A Minibinder Against a Nostoc Methyltransferase: Side-Chain Changes at a Helical, Largely Apolar Site

The target is a class I SAM-dependent methyltransferase from the cyanobacterium Nostoc, possibly one domain of a longer protein. Enzymes of this class transfer a methyl group from S-adenosylmethionine to a substrate.

Target sequence: MFLVFLGIIYSLEVPKSVVEIGCGTGKNTLLLSQIAMKVCAIDFSAQMIEKAKEKVRSANVVFLTEDITKQWTCGNESADLVTCNLVLEHIEDLSLIFSEASRVLVKGGYFFICELHPFKQYQGTKANFQRQQESIEIPAFVHHLSEFFNTAKLHGFLLEDFKEWWHEQDKNKPPRLVSILLRM

The binder is a minibinder of 71 residues, and the first incumbent is the starting design.

Starting sequence: MSQQDLDILYNVLKKNLPGGKNFLRTYFPSTSEETYERFAAYVESASPEEFTEEALRRFFDPEDLRRFFSQ

Co-folded model of the target and the binder:
């Protein structure tokens, strides 16, 4: 995951303003803080934000505890990059996320998404079902690849890059991750 | 660590090596400045095929490498 994010971020021109959706404990936030002029890191968990603040003490980072399924605090055309890693699998309706990403991005800005590959979720349905029944904690939704592309198109995004990622031991198995780079 | 991970790191370093010292210090804090300089020279000359886990162990602490690639 981190290496996928690293590779994409370093392939772009240095962003001035980044909105990070679902920052968790700040793993990717730390990287963003070193390359961007400012970072707005958002997570709905105050506990995750507290841990992220301990890890990332850079003055150019602002942490917000917010529900990303609501209208985001960020203003129109205020960011050149929006990032979203392992978050959308917990969101049933992607339309609001893509609508808000479109609203906050400048023209020519990027929306980066990295998620669990849906094919692995299809294959793991029985294992995920048993795991969910034994320790049901966070809902997960399977989003088909076409759903990401169709939703992106509806909100004015163009596909810039699309990659699938394997763990080395899984070469004869489906990819574990998908990364999608979109442009306004 | 996978070959895709190694390829990613190689490409990042080839593109951004002159500006990469803050990155390396953040994720490989045990490494001396002289070793960073030797690593920079290695990356300048190395082909993608030469950029292996074994090669990286010549420059970086094994625990730092493990943490970096397991993130």
């Amino acid at each position: 995951m981190f290496l996928v994010f690293l590779g994409i971020i370093y392939s772009l021109e240095v962003p001035k303003s980044v909105v990070e959706i679902g920052c968790g404990t700040g793993k990717n936030t730390l990287l963003l803080s070193q390359i961007a002029m400012k970072v707005c890191a958002i997570d709905f968990s105050a506990q995750m934000i507290e841990k992220a603040k301990e890890k990332v003490r850079s003055a150019n980072v602002v942490f917000l505890t917010e529900d990303i399924t609501k209208q985001w605090t960020c203003g129109n055309e205020s960011a050149d990059l929006v990032t979203c890693n392992l978050v959308l699998e917990h969101i049933e309706d992607l339309s609001l996320i893509f609508s808000e990403a479109s609203r906050v991005l400048v023209k020519g800005g990027y929306f980066f998404i990295c998620e669990l590959h849906p094919f692995k979720q299809y294959q793991g349905t029985k294992a995920n079902f048993q795991r969910q029944q034994e320790s049901i904690e966070i809902p997960a939704f399977v989003h088909h690849l076409s759903e990401f592309f169709n939703t992106a198109k509806l909100h004015g995004f163009l596909l810039e890059d699309f990659k699938e990622w394997w763990h080395e031991q899984d070469k004869n198995k489906p990819p574990r991750l998908v990364s999608i780079l979109l442009r306004m | 660590m996978s070959q895709q991970d190694l390829d990613i790191l190689y490409n990042v370093l080839k593109k951004n090596l002159p500006g990469g010292k803050n990155f390396l210090r953040t994720y490989f804090p045990s490494t001396s400045e002289e070793t960073y300089e030797r690593f920079a020279a290695y990356v300048e000359s190395a082909s993608p095929e030469e950029f292996t886990e074994e090669a990286l162990r010549r420059f970086f602490d094994p625990e730092d490498l493990r943490r970096f690639f397991s993130q």

The site lies mainly on the target's N-terminal segment, where Phe2, Leu3, Leu6 and Tyr10 offer an apolar, partly aromatic surface. Beside it stand Lys27, Leu30, Leu31 and Gln34 from a second helical stretch, and Trp165 with its neighbouring loop. The binder meets this surface chiefly with its first helix, helped by its C-terminal end. Structures and effects alike are computed, not measured: each reported effect rests on an interface score from a structure prediction model.

1. The first variant is F23E. In the incumbent, binder Phe23 sits on helix 1 against target Leu6. F23E is predicted to be a worse binder, and the incumbent stays. The model does not settle on a reliable placement for Glu23, so no new contacts can be read. A likely reason is that a negative charge replaces an apolar ring beside a leucine.

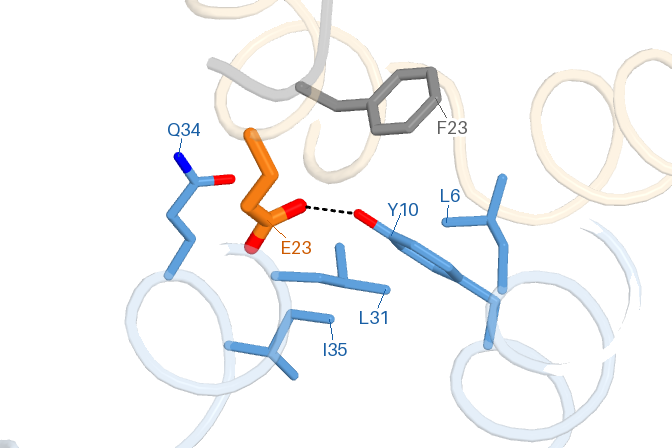
Close-up of F23E, with the old side chain in gray, the new one in orange and target residues, including Leu6, Tyr10 and Leu31, in blue. Throughout, dashed lines are the polar contacts of just the one model drawn; the description keeps to bonds found in a majority of the models.

2. The next variant is I8M/V12Y, two changes on helix 1. Binder Ile8 touches target Leu3 and Trp165, while Val12 lies against Leu6 and Tyr10. In the mutant I8M/V12Y, computed target binding is diminished, and the incumbent is retained. The new contacts cannot be read with confidence. Both replacements are longer than the originals and may fit less well, but the pair does not show which one matters.

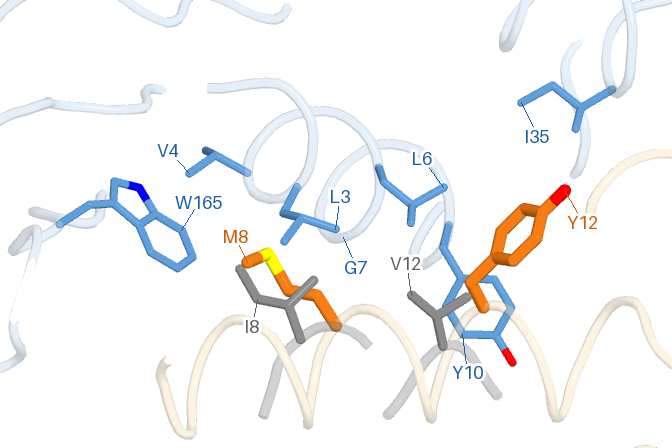
Close-up of I8M and V12Y, with target residues Leu3, Leu6, Tyr10 and Trp165 among those drawn.

3. The variant Q4K/D5E/I8M/F23W changes four helix 1 positions. Binder Gln4 rests on target Trp165 and hydrogen-bonds to the backbone of Trp166; Asp5 touches Leu3, Ile8 touches Leu3 and Trp165, and Phe23 touches Leu6. Q4K/D5E/I8M/F23W likely disfavors complex formation, by the model's estimate, and is not carried forward. Its interface is not confidently resolved. With four changes together, the loss cannot be assigned to any one of them.

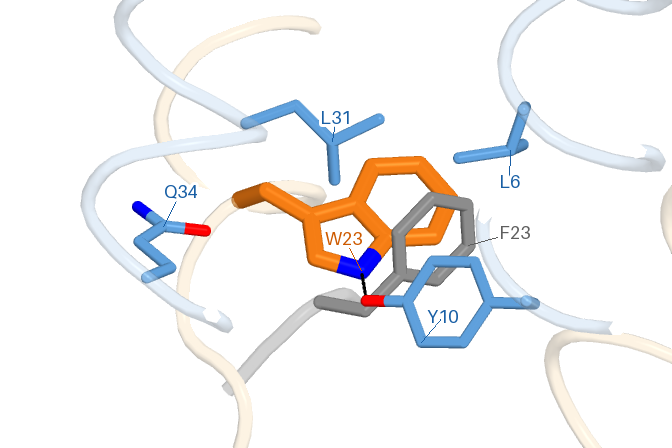
Close-up of F23W, with target residues Leu6, Tyr10, Leu31 and Gln34 drawn.

4. The variant Q3R/G20M changes two helix 1 positions with little part in the interface. Binder Gln3 only grazes target Glu168, and Gly20 has no lasting contact. Checked in silico, Q3R/G20M looks like a large binder upgrade and becomes the incumbent. Yet Arg3 still only grazes Glu168, and Met20 makes no lasting contact of its own. The one gain is a hydrogen bond between binder Asn16 and target Tyr10, which hardly explains so large an effect.

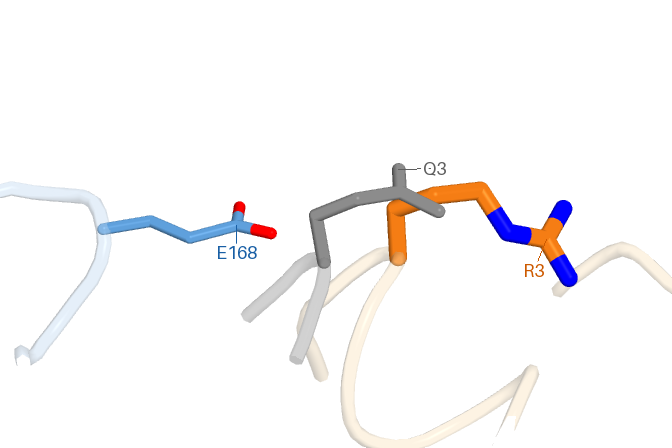
Close-up of Q3R, with target residue Glu168 drawn.

5. The variant Q4M is a single change near the start of helix 1. In the incumbent, binder Gln4 lies against target Trp165. With Q4M in place, binding to the target is predicted to be stronger than for the incumbent, and the change is carried forward. Met4 keeps the contact with Trp165, Met20 now reaches Tyr10, and the hydrogen bond from Asn16 to Tyr10 is lost. An apolar side chain probably suits the broad face of a tryptophan better than an amide does.

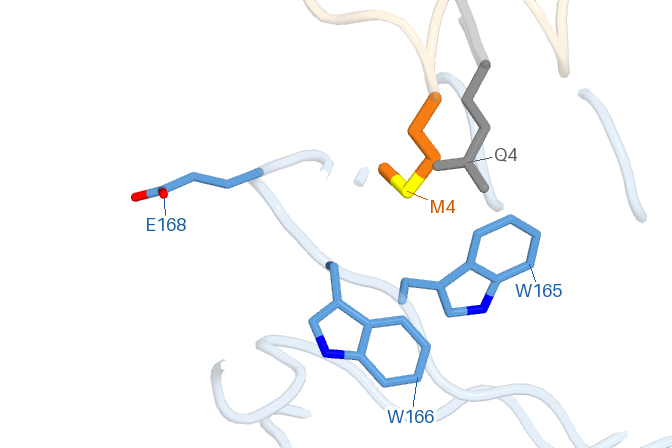
Close-up of Q4M, with target residues Trp165, Trp166 and Glu168 drawn.

6. The variant D5Y/N22D/F23N/F68L spans helix 1 and helix 4. Binder Asp5 touches target Leu3, Asn22 only brushes Gln34, Phe23 covers Leu6 and Leu31, and Phe68 covers Phe2 and Leu3. After D5Y/N22D/F23N/F68L, the binder likely binds much more loosely, according to the model, and the incumbent stays. No dependable contacts emerge. Placing a polar asparagine where Phe23 met two leucines may contribute, but the four changes cannot be separated.

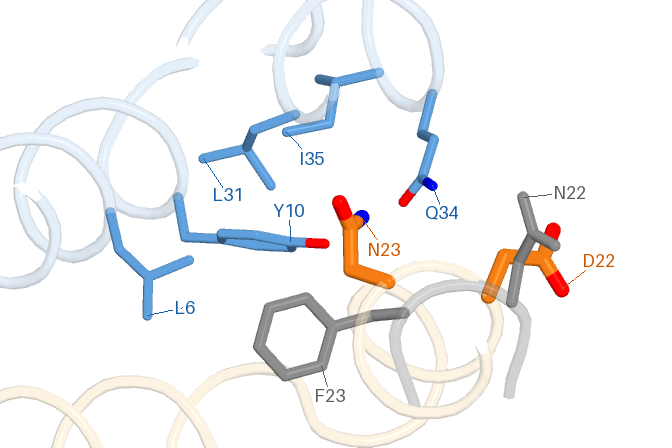
Close-up of F23N and N22D, the variant laid onto the earlier design's pose, with target residues Leu6, Leu31 and Gln34 among those drawn.

7. The variant Y27F removes one hydroxyl group from helix 1. Binder Tyr27 lies against target Phe2 and Leu30. Y27F is predicted to be a far worse binder, and it is rejected. Phe27 nevertheless keeps both contacts and adds Leu31, while binder Phe69 gains Leu3. The contacts therefore do not explain the result.

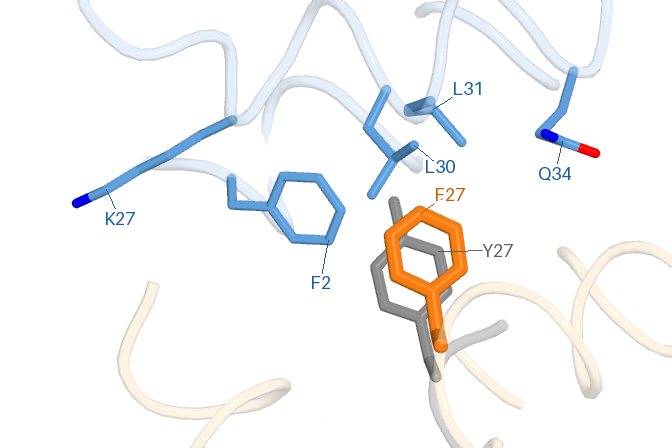
Close-up of Y27F, with target residues Phe2, Lys27, Leu30, Leu31 and Gln34 drawn.

8. The variant R3I/M4E/L9M/F69Y changes three helix 1 positions and one on helix 4. Binder Arg3 has no lasting contact, Met4 covers target Trp165, Leu9 lightly meets Leu3 and Leu6, and Phe69 lightly meets Leu3. In the mutant R3I/M4E/L9M/F69Y, computed target binding is greatly diminished, and the incumbent is kept. Its contacts cannot be read reliably. Exchanging apolar Met4 for a charged glutamate beside Trp165 is a plausible contributor, though not an isolated one.

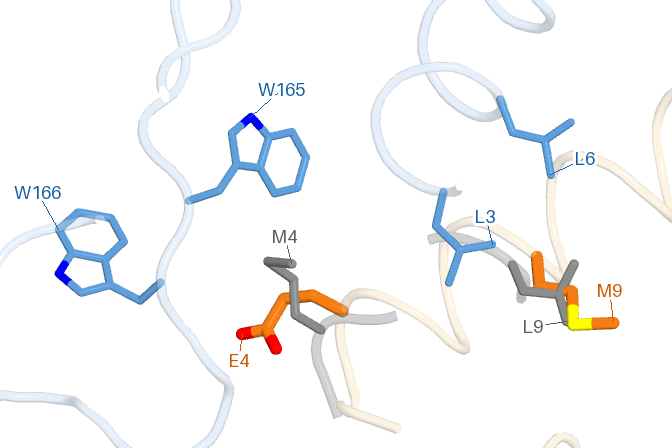
Close-up of M4E and L9M, with target residues Leu3, Leu6, Trp165 and Trp166 drawn.

9. The variant G19R/F23L/Y27F/Q71D brings back the change at position 27 in new company. Binder Gly19 has no lasting contact, Phe23 covers target Leu6 and Leu31, Tyr27 covers Phe2 and Leu30, and Gln71, in the C-terminal loop, touches Phe2. G19R/F23L/Y27F/Q71D likely favors complex formation, in the model's view, and becomes the incumbent. Arg19 lies against Tyr10 and hydrogen-bonds to its backbone. Leu23 meets Tyr10, Leu31 and Gln34; Phe27 meets Phe2, Lys27 and Leu30; Asp71 meets Met1. Leu9 now reaches Leu3, and the backbones of Arg67 and Phe68 hydrogen-bond to Lys27, while Thr26 gives up its contacts with Gln34. The added contacts may account for the gain, but none of the four changes can claim it alone.

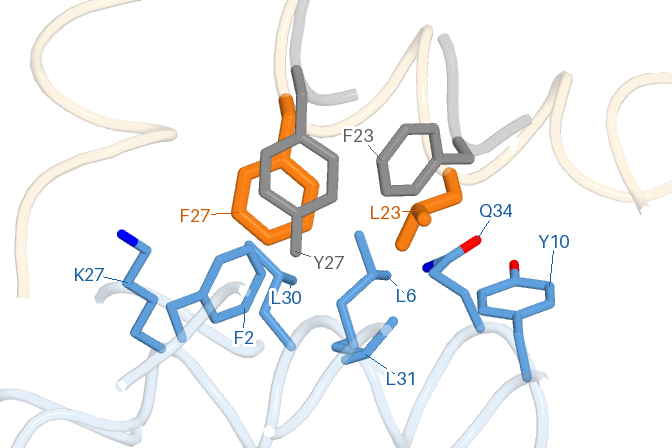
Close-up of Y27F and F23L, with target residues Phe2, Tyr10, Lys27, Leu30 and Leu31 among those drawn.

10. The variant I8F enlarges one apolar side chain on helix 1. Binder Ile8 touches target Leu3, Val4 and Trp165. Checked in silico, I8F looks like a binder downgrade, and the incumbent stays. Phe8 keeps all three contacts and adds Gly7, but Met4 leaves Trp165 for Glu168 and Gln169, Leu9 loses Leu3, and Val12 shifts from Tyr10 to Leu6. The bulkier ring possibly disturbs its neighbours.

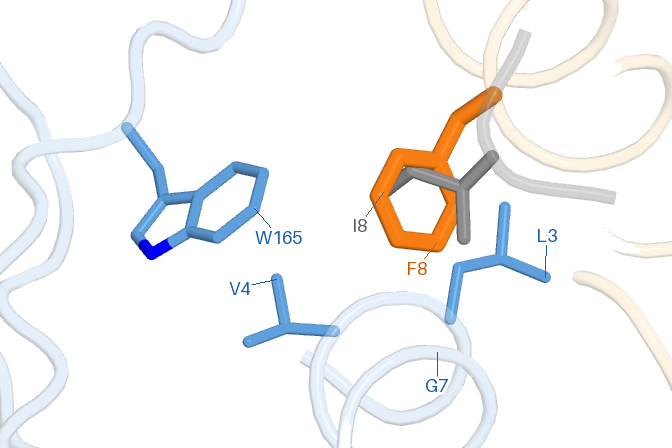
Close-up of I8F, with target residues Leu3, Val4, Gly7 and Trp165 drawn.

11. The variant F68I acts on helix 4. Binder Phe68 covers target Phe2 and Leu3, and its backbone hydrogen-bonds to Lys27. With F68I in place, predicted binding to the target is far weaker than for the incumbent, which is retained. Ile68 keeps the backbone hydrogen bond but loses both side-chain contacts. Phe69 gains Phe2, and Phe27 loses Lys27. The smaller, non-aromatic side chain probably fills the apolar patch less well.

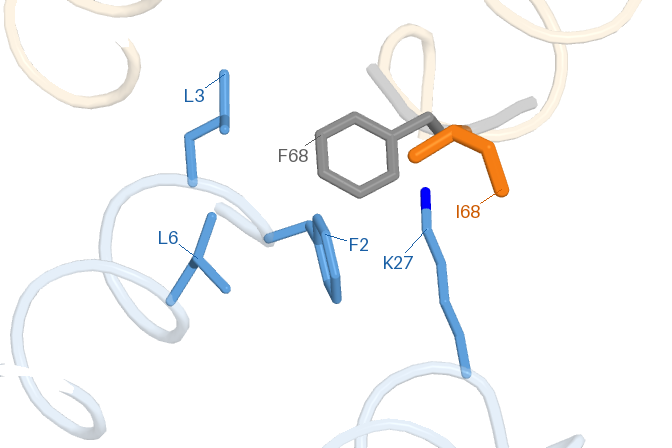
Close-up of F68I, with target residues Phe2, Leu3, Leu6 and Lys27 drawn.

12. The variant F68K places a charged chain at the same position, where Phe68 has the contacts just described. After F68K, the binder likely binds far more loosely, the model suggests, and the incumbent stays. Lys68 only skims target Phe2 and Lys27, and the backbone hydrogen bond is gone. Phe69 gains Phe2 and Val12 gains Leu6, but Ile8 loses Val4, Leu23 loses Tyr10 and Phe27 loses Lys27. A positive charge is likely a poor match for an apolar patch bordered by a lysine.

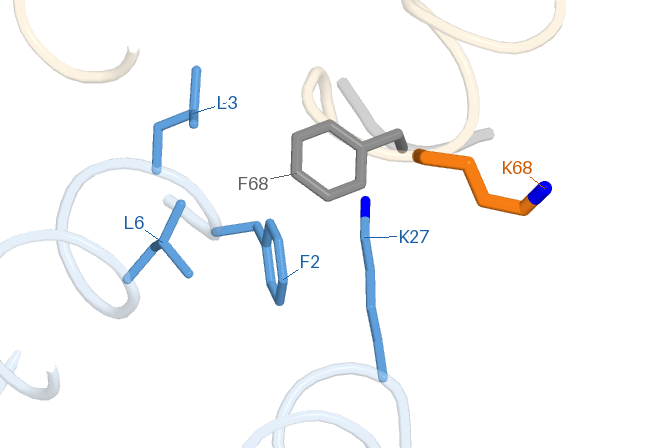
Close-up of F68K, with target residues Phe2, Leu3, Leu6 and Lys27 drawn.

13. The variant R3Q/N16F/F69L/S70A touches both ends of the binder. Binder Arg3 grazes target Gln169, Asn16 lies against Tyr10, Phe69 lies against Leu3, and the backbone of Ser70 hydrogen-bonds to Lys27. R3Q/N16F/F69L/S70A is predicted to be a far worse binder and is not adopted. Gln3 loses its slight contact, but Phe16, Leu69 and Ala70 keep those of their predecessors. Ser2 gains His167, Met4 gains Trp166, and Val12 exchanges Tyr10 for Leu6. These contacts do not account for so large a loss.

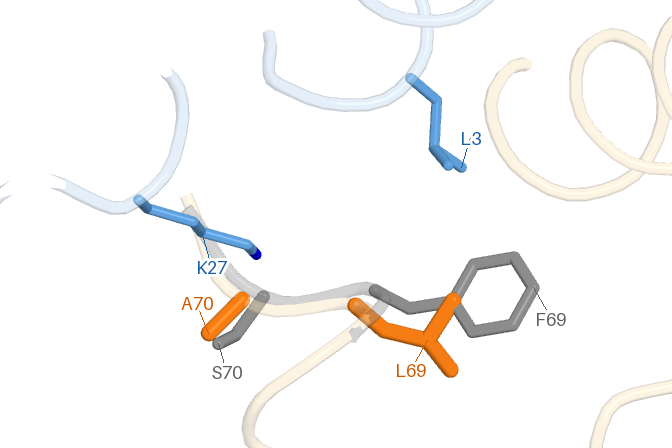
Close-up of S70A and F69L, with target residues Leu3 and Lys27 drawn.

14. The variant I8Y/F27S changes two contact positions on helix 1. Binder Ile8 touches target Leu3, Val4 and Trp165, and Phe27 touches Phe2, Lys27 and Leu30. In the mutant I8Y/F27S, computed target binding is greatly diminished, and the incumbent remains. Tyr8 exchanges Val4 for Gly7, whereas Ser27 has no lasting contact. Met4 moves from Trp165 to Trp166, Val12 from Tyr10 to Gly7, Met20 gains Leu6, and Leu23 loses Gln34. Small, polar Ser27 probably leaves apolar surface uncovered, although the share of each change is unknown.

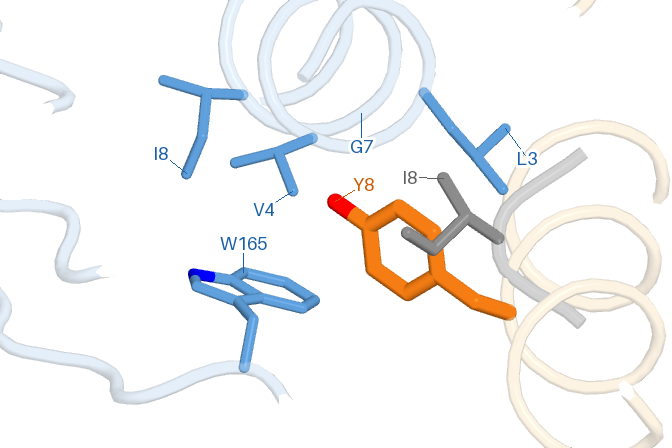
Close-up of I8Y, with target residues Leu3, Val4, Gly7, Ile8 and Trp165 drawn.

15. The variant L9G/D71V pairs a helix 1 position with the C-terminal loop. Binder Leu9 touches target Leu3, and Asp71 touches Met1. L9G/D71V likely disfavors complex formation strongly, by the model's estimate, and is set aside. Gly9 scarcely meets Leu3, while Val71 keeps Met1. Val12 trades Tyr10 for Leu6, and Thr26 gains a hydrogen bond to Gln34. Loss of the leucine side chain may matter, but the pair leaves this unproven.

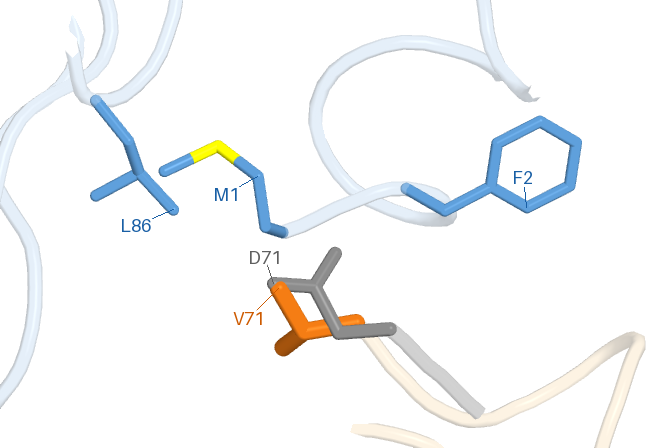
Close-up of D71V, with target residues Met1, Phe2 and Leu86 drawn.

16. The variant L23R returns to the middle of the interface. Binder Leu23 touches target Tyr10, Leu31 and Gln34. Checked in silico, L23R looks like a severe binder downgrade, and the incumbent stays. Arg23 keeps Gln34 and reaches Ile35, but loses Tyr10 and Leu31. Thr26 gains a hydrogen bond to Gln34, and Phe27 exchanges Lys27 for Leu31. A charged side chain is probably ill suited to this mostly apolar position.

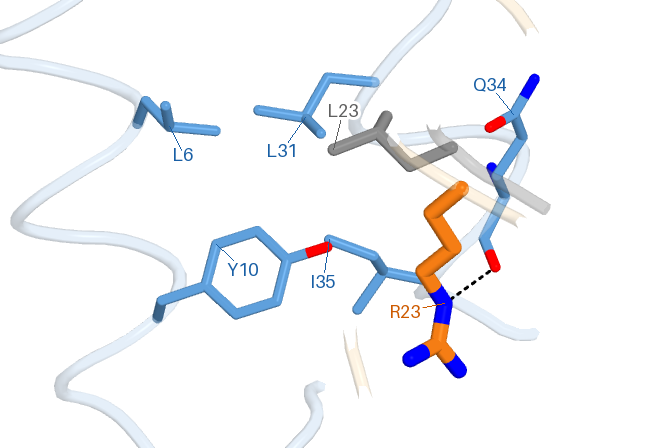
Close-up of L23R, with target residues Leu6, Tyr10, Leu31, Gln34 and Ile35 drawn.

The overall best design is thus the incumbent set by G19R/F23L/Y27F/Q71D, which also carries Q3R, G20M and Q4M. It is predicted to bind far better than the starting design.

Final sequence: MSRMDLDILYNVLKKNLPRMKNLLRTFFPSTSEETYERFAAYVESASPEEFTEEALRRFFDPEDLRRFFSD

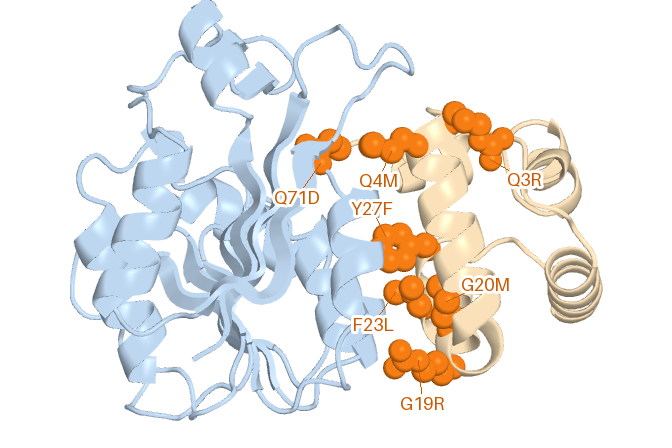
The whole final complex, with the target in pale blue, the binder in pale orange and the side chains that differ from the start as orange spheres.

The predictions favor a binder that covers this target's apolar N-terminal segment with well-fitted apolar side chains. At position 4, methionine against Trp165 is the clearest single gain. Position 8 favors isoleucine: phenylalanine alone is predicted to be worse, and methionine and tyrosine fare no better in combinations. Position 23 favors an uncharged, apolar side chain. Glutamate and arginine each fail there alone, while leucine belongs to a successful group. Position 68 favors phenylalanine over Phe2 and Leu3, since isoleucine and lysine are each far worse alone.

Other positions call for more caution. Phenylalanine at position 27 is predicted to harm one incumbent yet sits in the best design, so its value seems to depend on its surroundings. Arg19 has a plausible role at Tyr10, and Leu9 and Phe69 at Leu3, but none of these is tested alone. The predictions advise against charge at positions 23 and 68, and against extra bulk at position 8. They also show that keeping a contact does not guarantee keeping the predicted affinity.